Side-chain changes in a minibinder against a Streptomyces TetR-like protein

The site on this TetR-like C-terminal domain-containing protein from Streptomyces posed a problem of mixed chemistry. Its largely helical surface set small nonpolar side chains, which offer little area to bury, beside charged groups that are costly to strip of water. A 94-residue helical minibinder had to accommodate both. All structures and effects on binding described here were estimates from structure prediction, not measurements.

Target sequence: MGAVALEGFAELTASLRAAVQEGAAGREAMAALARAYTDFAAGNPALYDAMFSLDNGLPFADEATPAPLREAFQSLLDPLADHTRPDEPGLFVETFWAALHGLVTLTRAGRLPTDRVPDRLTLLVNRFVPR

Starting binder: SPFDGFARALETQLDVVRTIIRETDDPETRRRGEALERRILRLREFVARAERADPELQPHLYASLQRATEDARAPIAHKLLGEEEAARILAAAN

A model of the two together, with the target as the first chain:
């Protein structure tokens, strides 16, 4: 994985961690993460593309996975881990990330109008709300 | 560098967007322009990183840049304002 892609994951991590206020939990944290993720992708279209077009598909939790990629996953997991029950936290987070990536990718392809991004994020968060 | 054409296009677009931000009296147009300015600045940073990247990776980064700007074939001002209003503002800025 090239240095540009690793820098992208480090910047994503910084954006996600900055978005979640200390003490935010459950729905509040998830909404903040979803907004920060989609804002990062919209604000950094070439970087976002490079992050996922140059990635060779190592699992996020694998020991061989570069630290910036593992930290990006952890930045989603840390605020949500105690709020994912009854779901297994890792599976919850990778599914949430996949959903965000799908929304970003389809929007960039012109398949989803950009004016409904807030509505789609609200729907997504409502489906993922920790119990 | 293989990115010189993109770098020049980004500077031109940045100038246009900054002119729109400065001259518009519509809060929505200003908000959209500012968001686009930030995006262009991030693209400029991406080009700088790509120029420093391993030469073997530069064609892939160029492709990423092409995909990211593919829907910007029309001047960015036209995307914000429509063709007639954008042309009027750009003419006044000259």
């Amino acid at each position: 994985m090239g240095a540009v892609a690793l820098e992208g994951f480090a910047e994503l991590t910084a954006s996600l961690r900055a978005a979640v206020q200390e003490g935010a939990a459950g729905r509040e944290a998830m909404a903040a993460l979803a907004r920060a993720y989609t804002d990062f992708a919209a604000g950094n279209p070439a970087l976002y593309d490079a992050m996922f077009s140059l990635d060779n598909g190592l699992p996020f939790a694998d020991e061989a996975t570069p630290a910036p990629l593992r930290e990006a996953f952890q930045s989603l997991l840390d605020p949500l881990a105690d709020h994912t029950r009854p779901d297994e936290p890792g599976l919850f987070v990778e599914t949430f990330w996949a959903a965000l990536h799908g929304l970003v990718t389809l929007t960039r392809a012109g398949r989803l109008p950009t004016d409904r991004v807030p509505d789609r994020l609200t729907l997504l968060v409502n489906r993922f709300v920790p119990r | 560098s293989p990115f010189d054409g993109f770098a020049r296009a980004l500077e031109t677009q940045l100038d246009v967007v900054r002119t729109i931000i400065r001259e518009t009296d519509d809060p929505e147009t200003r908000r959209r322009g500012e968001a686009l300015e930030r995006r262009i600045l991030r693209l400029r940073e991406f080009v700088a990183r790509a120029e420093r990247a391993d030469p073997e990776l530069q064609p892939h980064l160029y492709a990423s840049l092409q995909r990211a700007t593919e829907d910007a074939r029309a001047p960015i001002a036209h995307k914000l304002l429509g063709e007639e209003e954008a042309a009027r503002i750009l003419a006044a800025a000259n």

Each mutant was made from, and compared with, the best design so far (the baseline). All changes were in the binder.

Mutant 1. With L43E/L57M in place, the binder was predicted to outperform the baseline. In its second helix, L43 had only grazed target P45 and A46, whereas E43 packed against both and hydrogen-bonded to the A46 backbone. That residue lies near the start of a helix, where free amide groups plausibly suit a carboxylate. In the binder's third helix, M57 settled against target G2, which leucine had hardly reached. Both changes were kept, their separate contributions unknown.

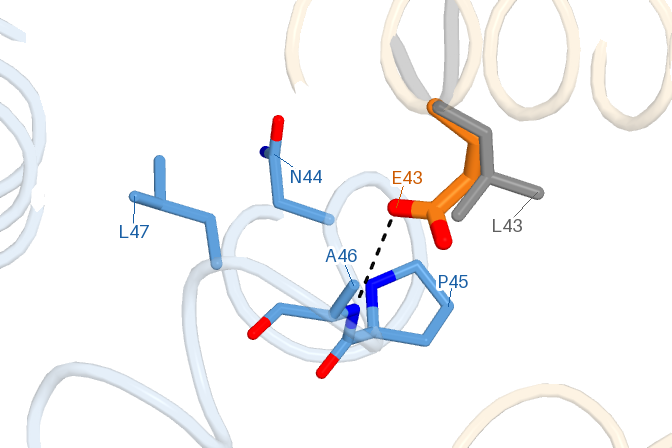
L43E beside target N44, P45, A46 and L47, with the old side chain gray, the new one orange and target residues blue. The close-ups each come from a single predicted structure, whose polar contacts are dashed; a bond that most other predictions lack is treated as absent in the text.

Mutant 2. In the S64A/R67S variant, predicted recognition of the target was poorer. Both positions faced target D49 from the third helix. A64 preserved the packing but lost serine's hydrogen bonds to D49 and the target A50 backbone, while S67 replaced a salt bridge to D49 with a hydrogen bond. The target carboxylate was probably less well compensated, and the pair was dropped.

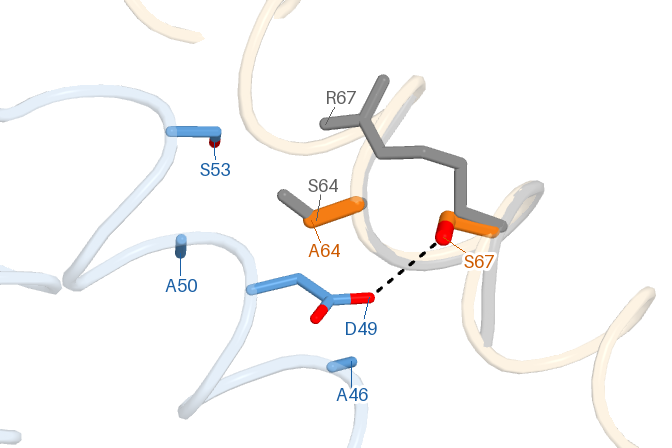
S64A/R67S with target A46, D49, A50 and S53.

Mutant 3. F46L made predicted binding much weaker. From the second helix, binder F46 had covered a nonpolar patch formed by target V4, A46, L47 and A50. The mutant could not be placed reliably on the target, perhaps because leucine could not span the patch as the flat ring had.

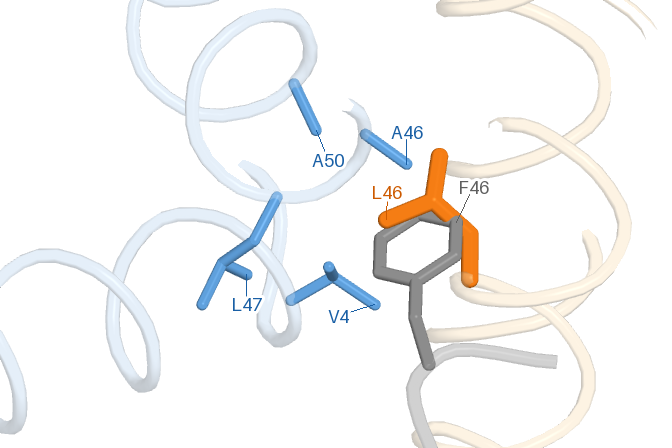
F46L with target V4, A46, L47 and A50.

Mutant 4. According to the prediction, the F46Y/D71Q variant bound far worse than the baseline. No dependable complex emerged. Tyrosine added a hydroxyl to the ring on the nonpolar patch, and glutamine removed the charge with which D71, in the third helix, had paired with target R108. Either could have been responsible.

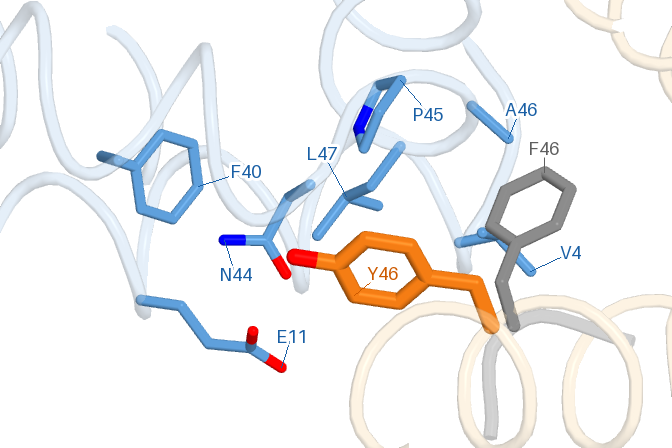
F46Y, laid onto the earlier design's pose, with target V4, E11, F40 and N44 to L47.

Mutant 5. With R42S/F46V in place, the binder was predicted to fall far short of the baseline. Its position on the target became uncertain. R42, in the second helix, had rested against target loop residue N44, which serine might not reach. Valine was smaller even than the leucine tried at position 46, so losing the ring may have been enough.

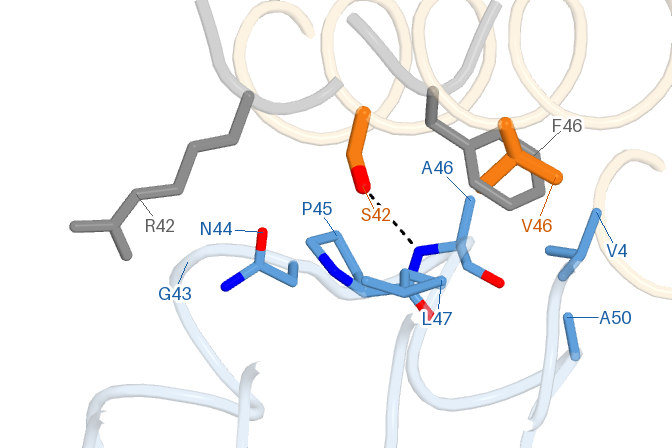
R42S/F46V with target V4, G43 to L47 and A50.

Mutant 6. In the E43K variant, predicted recognition was much poorer. Glutamate had packed on target P45 and A46 and bonded to the A46 backbone, but lysine yielded no convincing arrangement. An ammonium group cannot accept a hydrogen bond, and its charge would be expected to suit the positive end of a helix badly.

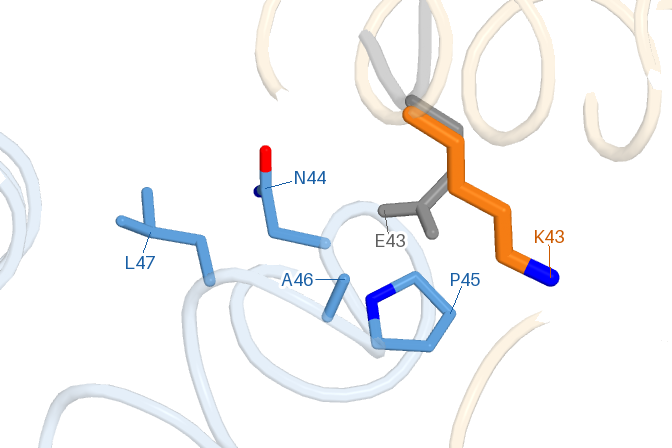
E43K, laid onto the earlier design's pose, with target N44 to L47.

Mutant 7. R39L/E43D made predicted binding stronger, and this mutant became the baseline. In the second helix, L39 covered target G43 and P45 as arginine had, without bringing a charge. D43 lost the backbone hydrogen bond and only brushed target A46. Elsewhere, binder A72 gained contact with target P45, while binder M57 left target G2 and binder S64 lost its bond to target A50. The contacts did not clearly explain the gain or assign it to either change.

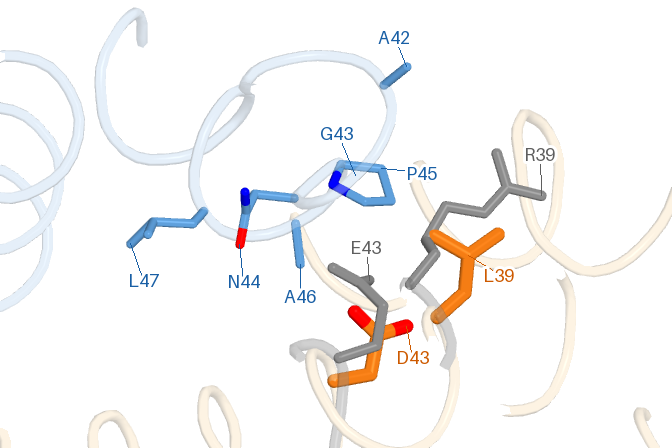
R39L/E43D with target A42 to L47.

Mutant 8. According to the prediction, the A53S variant bound about as well as the baseline. Alanine and serine at this loop position both lay at the fringe of target V4, so the hydroxyl apparently had little to gain or disturb. Alanine was retained.

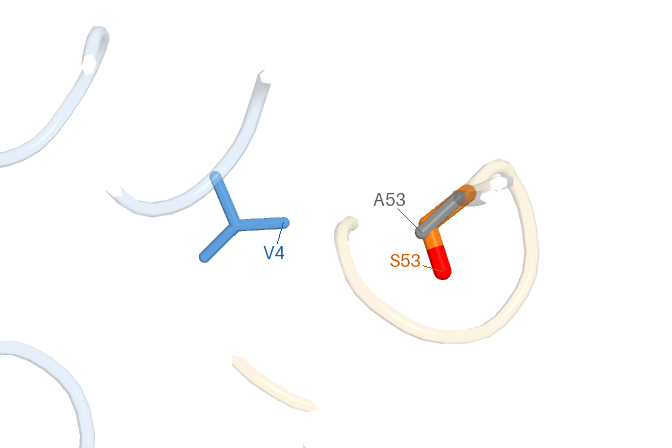
A53S with target V4.

Mutant 9. With A68I/D71R in place, the binder was predicted to underperform the baseline by a wide margin. No reliable binding geometry was found. A68, in the third helix, had sat against target P45 and A46, where a branched side chain might not fit. Arginine at position 71 also turned a salt bridge with target R108 into a potential repulsion.

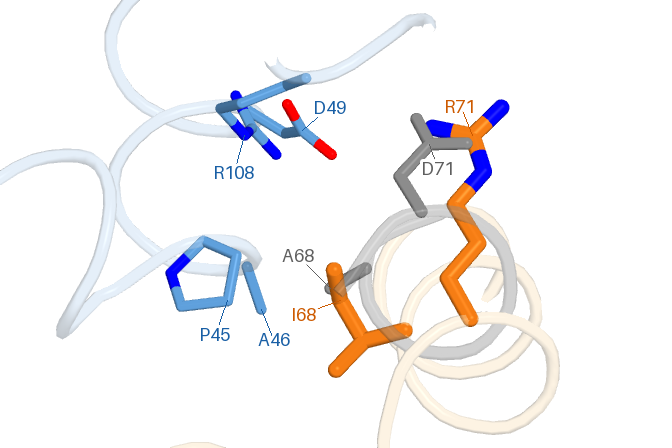
A68I/D71R with target P45, A46, D49 and R108.

Mutant 10. In the F46Y/R67D variant, predicted recognition was far poorer. The complex was again poorly defined. Aspartate replaced the arginine that had paired with target D49, presumably setting like charges together, while tyrosine brought a hydroxyl to the nonpolar patch. Since F46Y never appeared alone, its own cost remained unresolved.

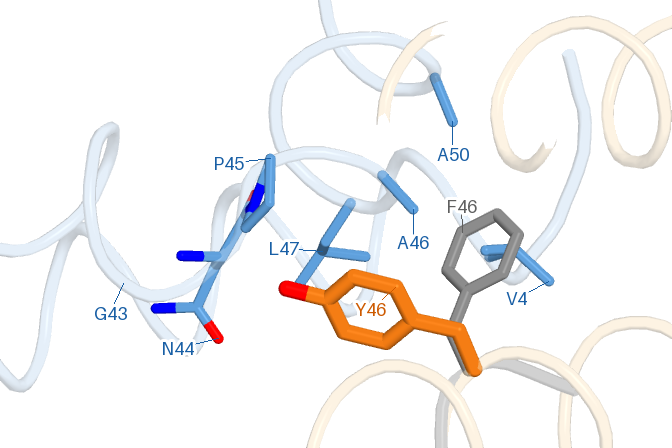
F46Y, laid onto the earlier design's pose, with target V4, G43 to L47 and A50.

Mutant 11. D43A made predicted binding much weaker. Aspartate had been only marginally in touch with target A46, and alanine made no lasting contact. Binder D71 and A72 also lost their packing against target R108 and P45, respectively. The penalty was larger than the original contact suggested, hinting that the negative charge helped position the binder even without a steady hydrogen bond.

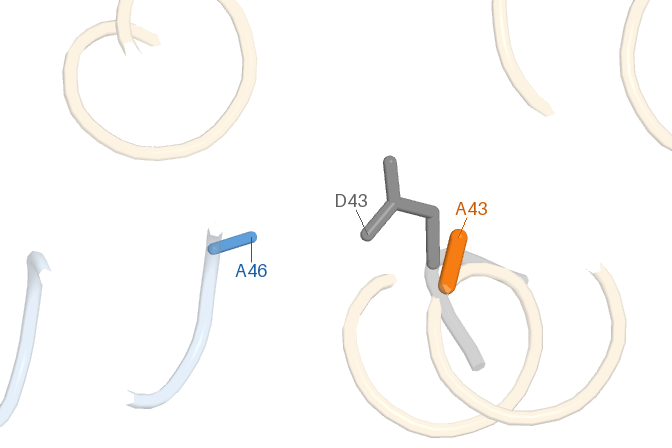
D43A with target A46.

Mutant 12. According to the prediction, the L39M variant bound better than the baseline, which it then replaced. Methionine stayed on target P45 but gave up target G43. Binder R42 now packed against target G43 and N44, and binder D43 against target P45. The flexible, unbranched side chain may have let its neighbors settle closer to this turn of the target.

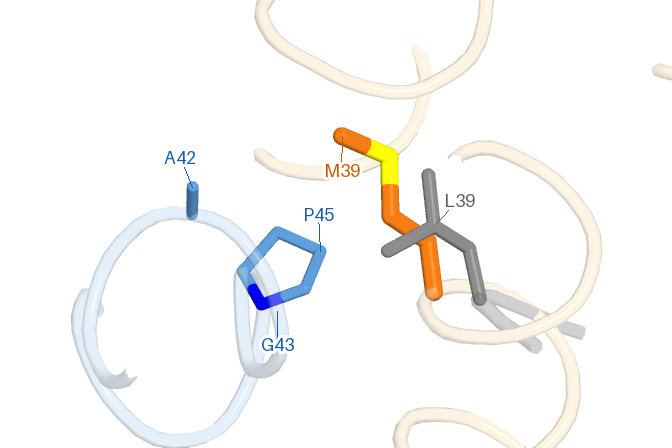
L39M with target A42, G43 and P45.

Mutant 13. With D43E in place, the binder was predicted to underperform the baseline. In the current complex, D43 had packed on target P45 and A46 and hydrogen-bonded to the A46 backbone, whereas glutamate only skimmed both residues. Binder R42 and A72 also lost contact with target G43 and R108, respectively. Glutamate had made that backbone bond in mutant 1, so the preferred length probably depended on the surrounding residues.

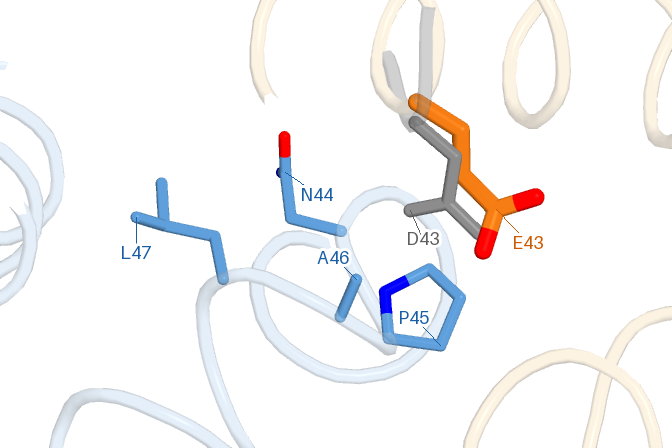
D43E with target N44 to L47.

Mutant 14. In the A68L variant, predicted recognition was much poorer. Leucine still touched target P45 and A46, but the surrounding contacts shifted. Binder D43 and L65 lost their packing on target A46, and binder R42 left target G43. New hydrogen bonds from binder H60 and S64 to the target A50 backbone, and a contact between binder M57 and target G2, did not compensate. The extra bulk probably wedged the helices away from their close fit.

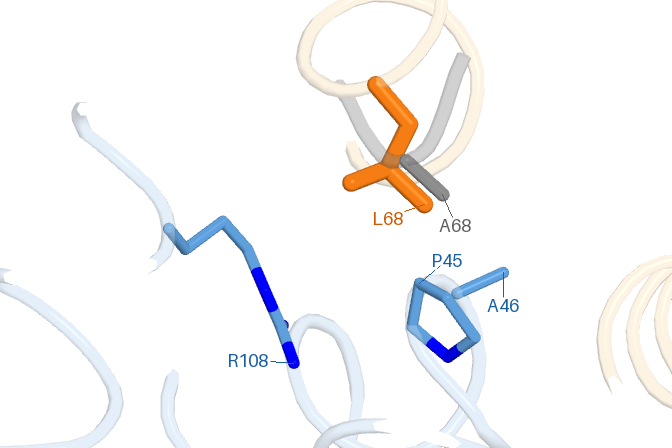
A68L with target P45, A46 and R108.

Mutant 15. M39A/R67M made predicted binding far weaker. A39 no longer held target P45, and binder R42 and D43 lost the packing gained in mutant 12. M67 lay against target D49 and R108 but could not form arginine's salt bridge to D49. Both the lost reach and the lost charge were plausible causes.

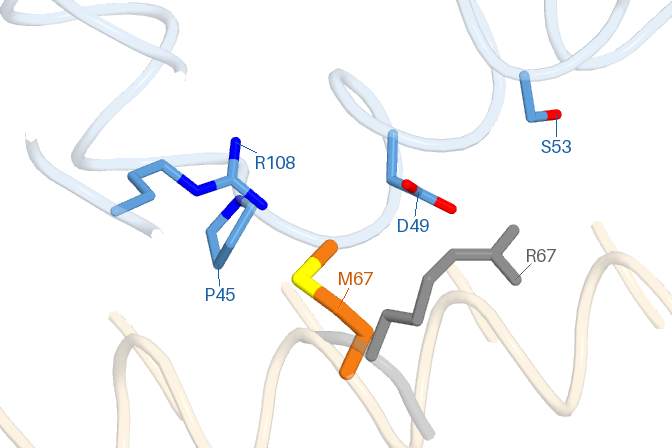
R67M with target P45, D49, S53 and R108.

Mutant 16. According to the prediction, the F46L variant bound far worse than the baseline. In this background a complex could be modelled, with leucine touching target A46 and L47 but missing V4 and A50. Binder D43 also lost target P45 and its backbone hydrogen bond, and binder R42 lost target G43. This supported the inference that the ring was needed to span the patch.

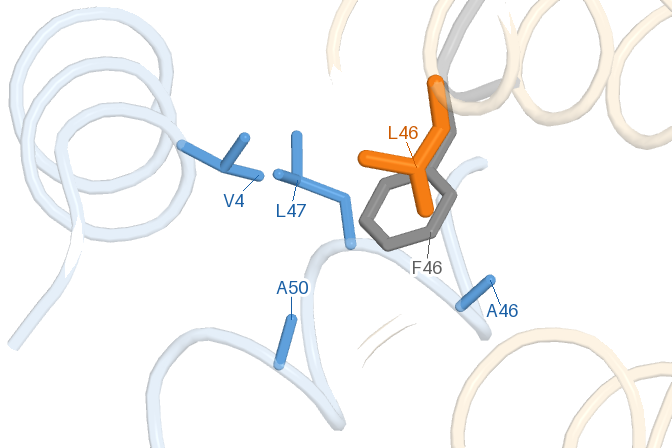
F46L with target V4, A46, L47 and A50.

The best design overall was mutant 12, which differed from the start by R39M/L43D/L57M. It had a confidently modelled interface and was predicted to bind far better than the starting binder. M57 was never tested alone and made no target contact in this complex.

Final binder: SPFDGFARALETQLDVVRTIIRETDDPETRRRGEALERMILRDREFVARAERADPEMQPHLYASLQRATEDARAPIAHKLLGEEEAARILAAAN

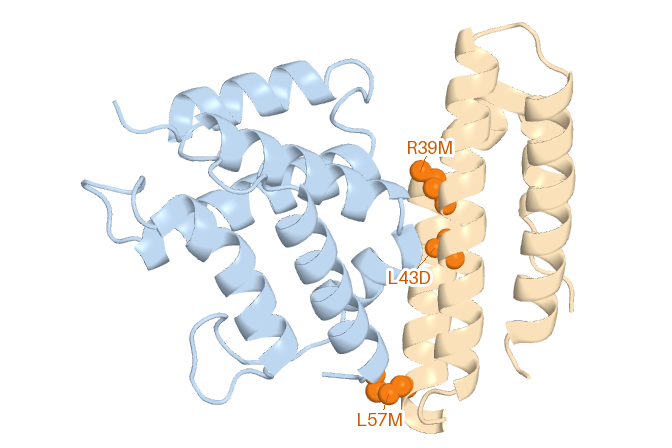
The final complex, with the target pale blue, the binder pale orange and side chains that differ from the start as orange spheres.

The predictions favored a close nonpolar fit bordered by complementary charges. The clearest preferences, each supported by single changes, were phenylalanine at binder position 46 across target V4, A46, L47 and A50; aspartate at 43 against the target A46 backbone; a small alanine at 68 against target P45 and A46; and methionine over leucine at 39 on target P45. Paired changes suggested keeping binder S64 and R67 for target D49, and D71 near target R108. Binder R42 and R49 formed salt bridges to target E11, and R49 also to E7, although neither was changed alone. The predictions disfavored a smaller aliphatic side chain at binder position 46, lysine or alanine at 43, bulk at 68 and, less certainly, removing or reversing the charges facing target D49 and R108.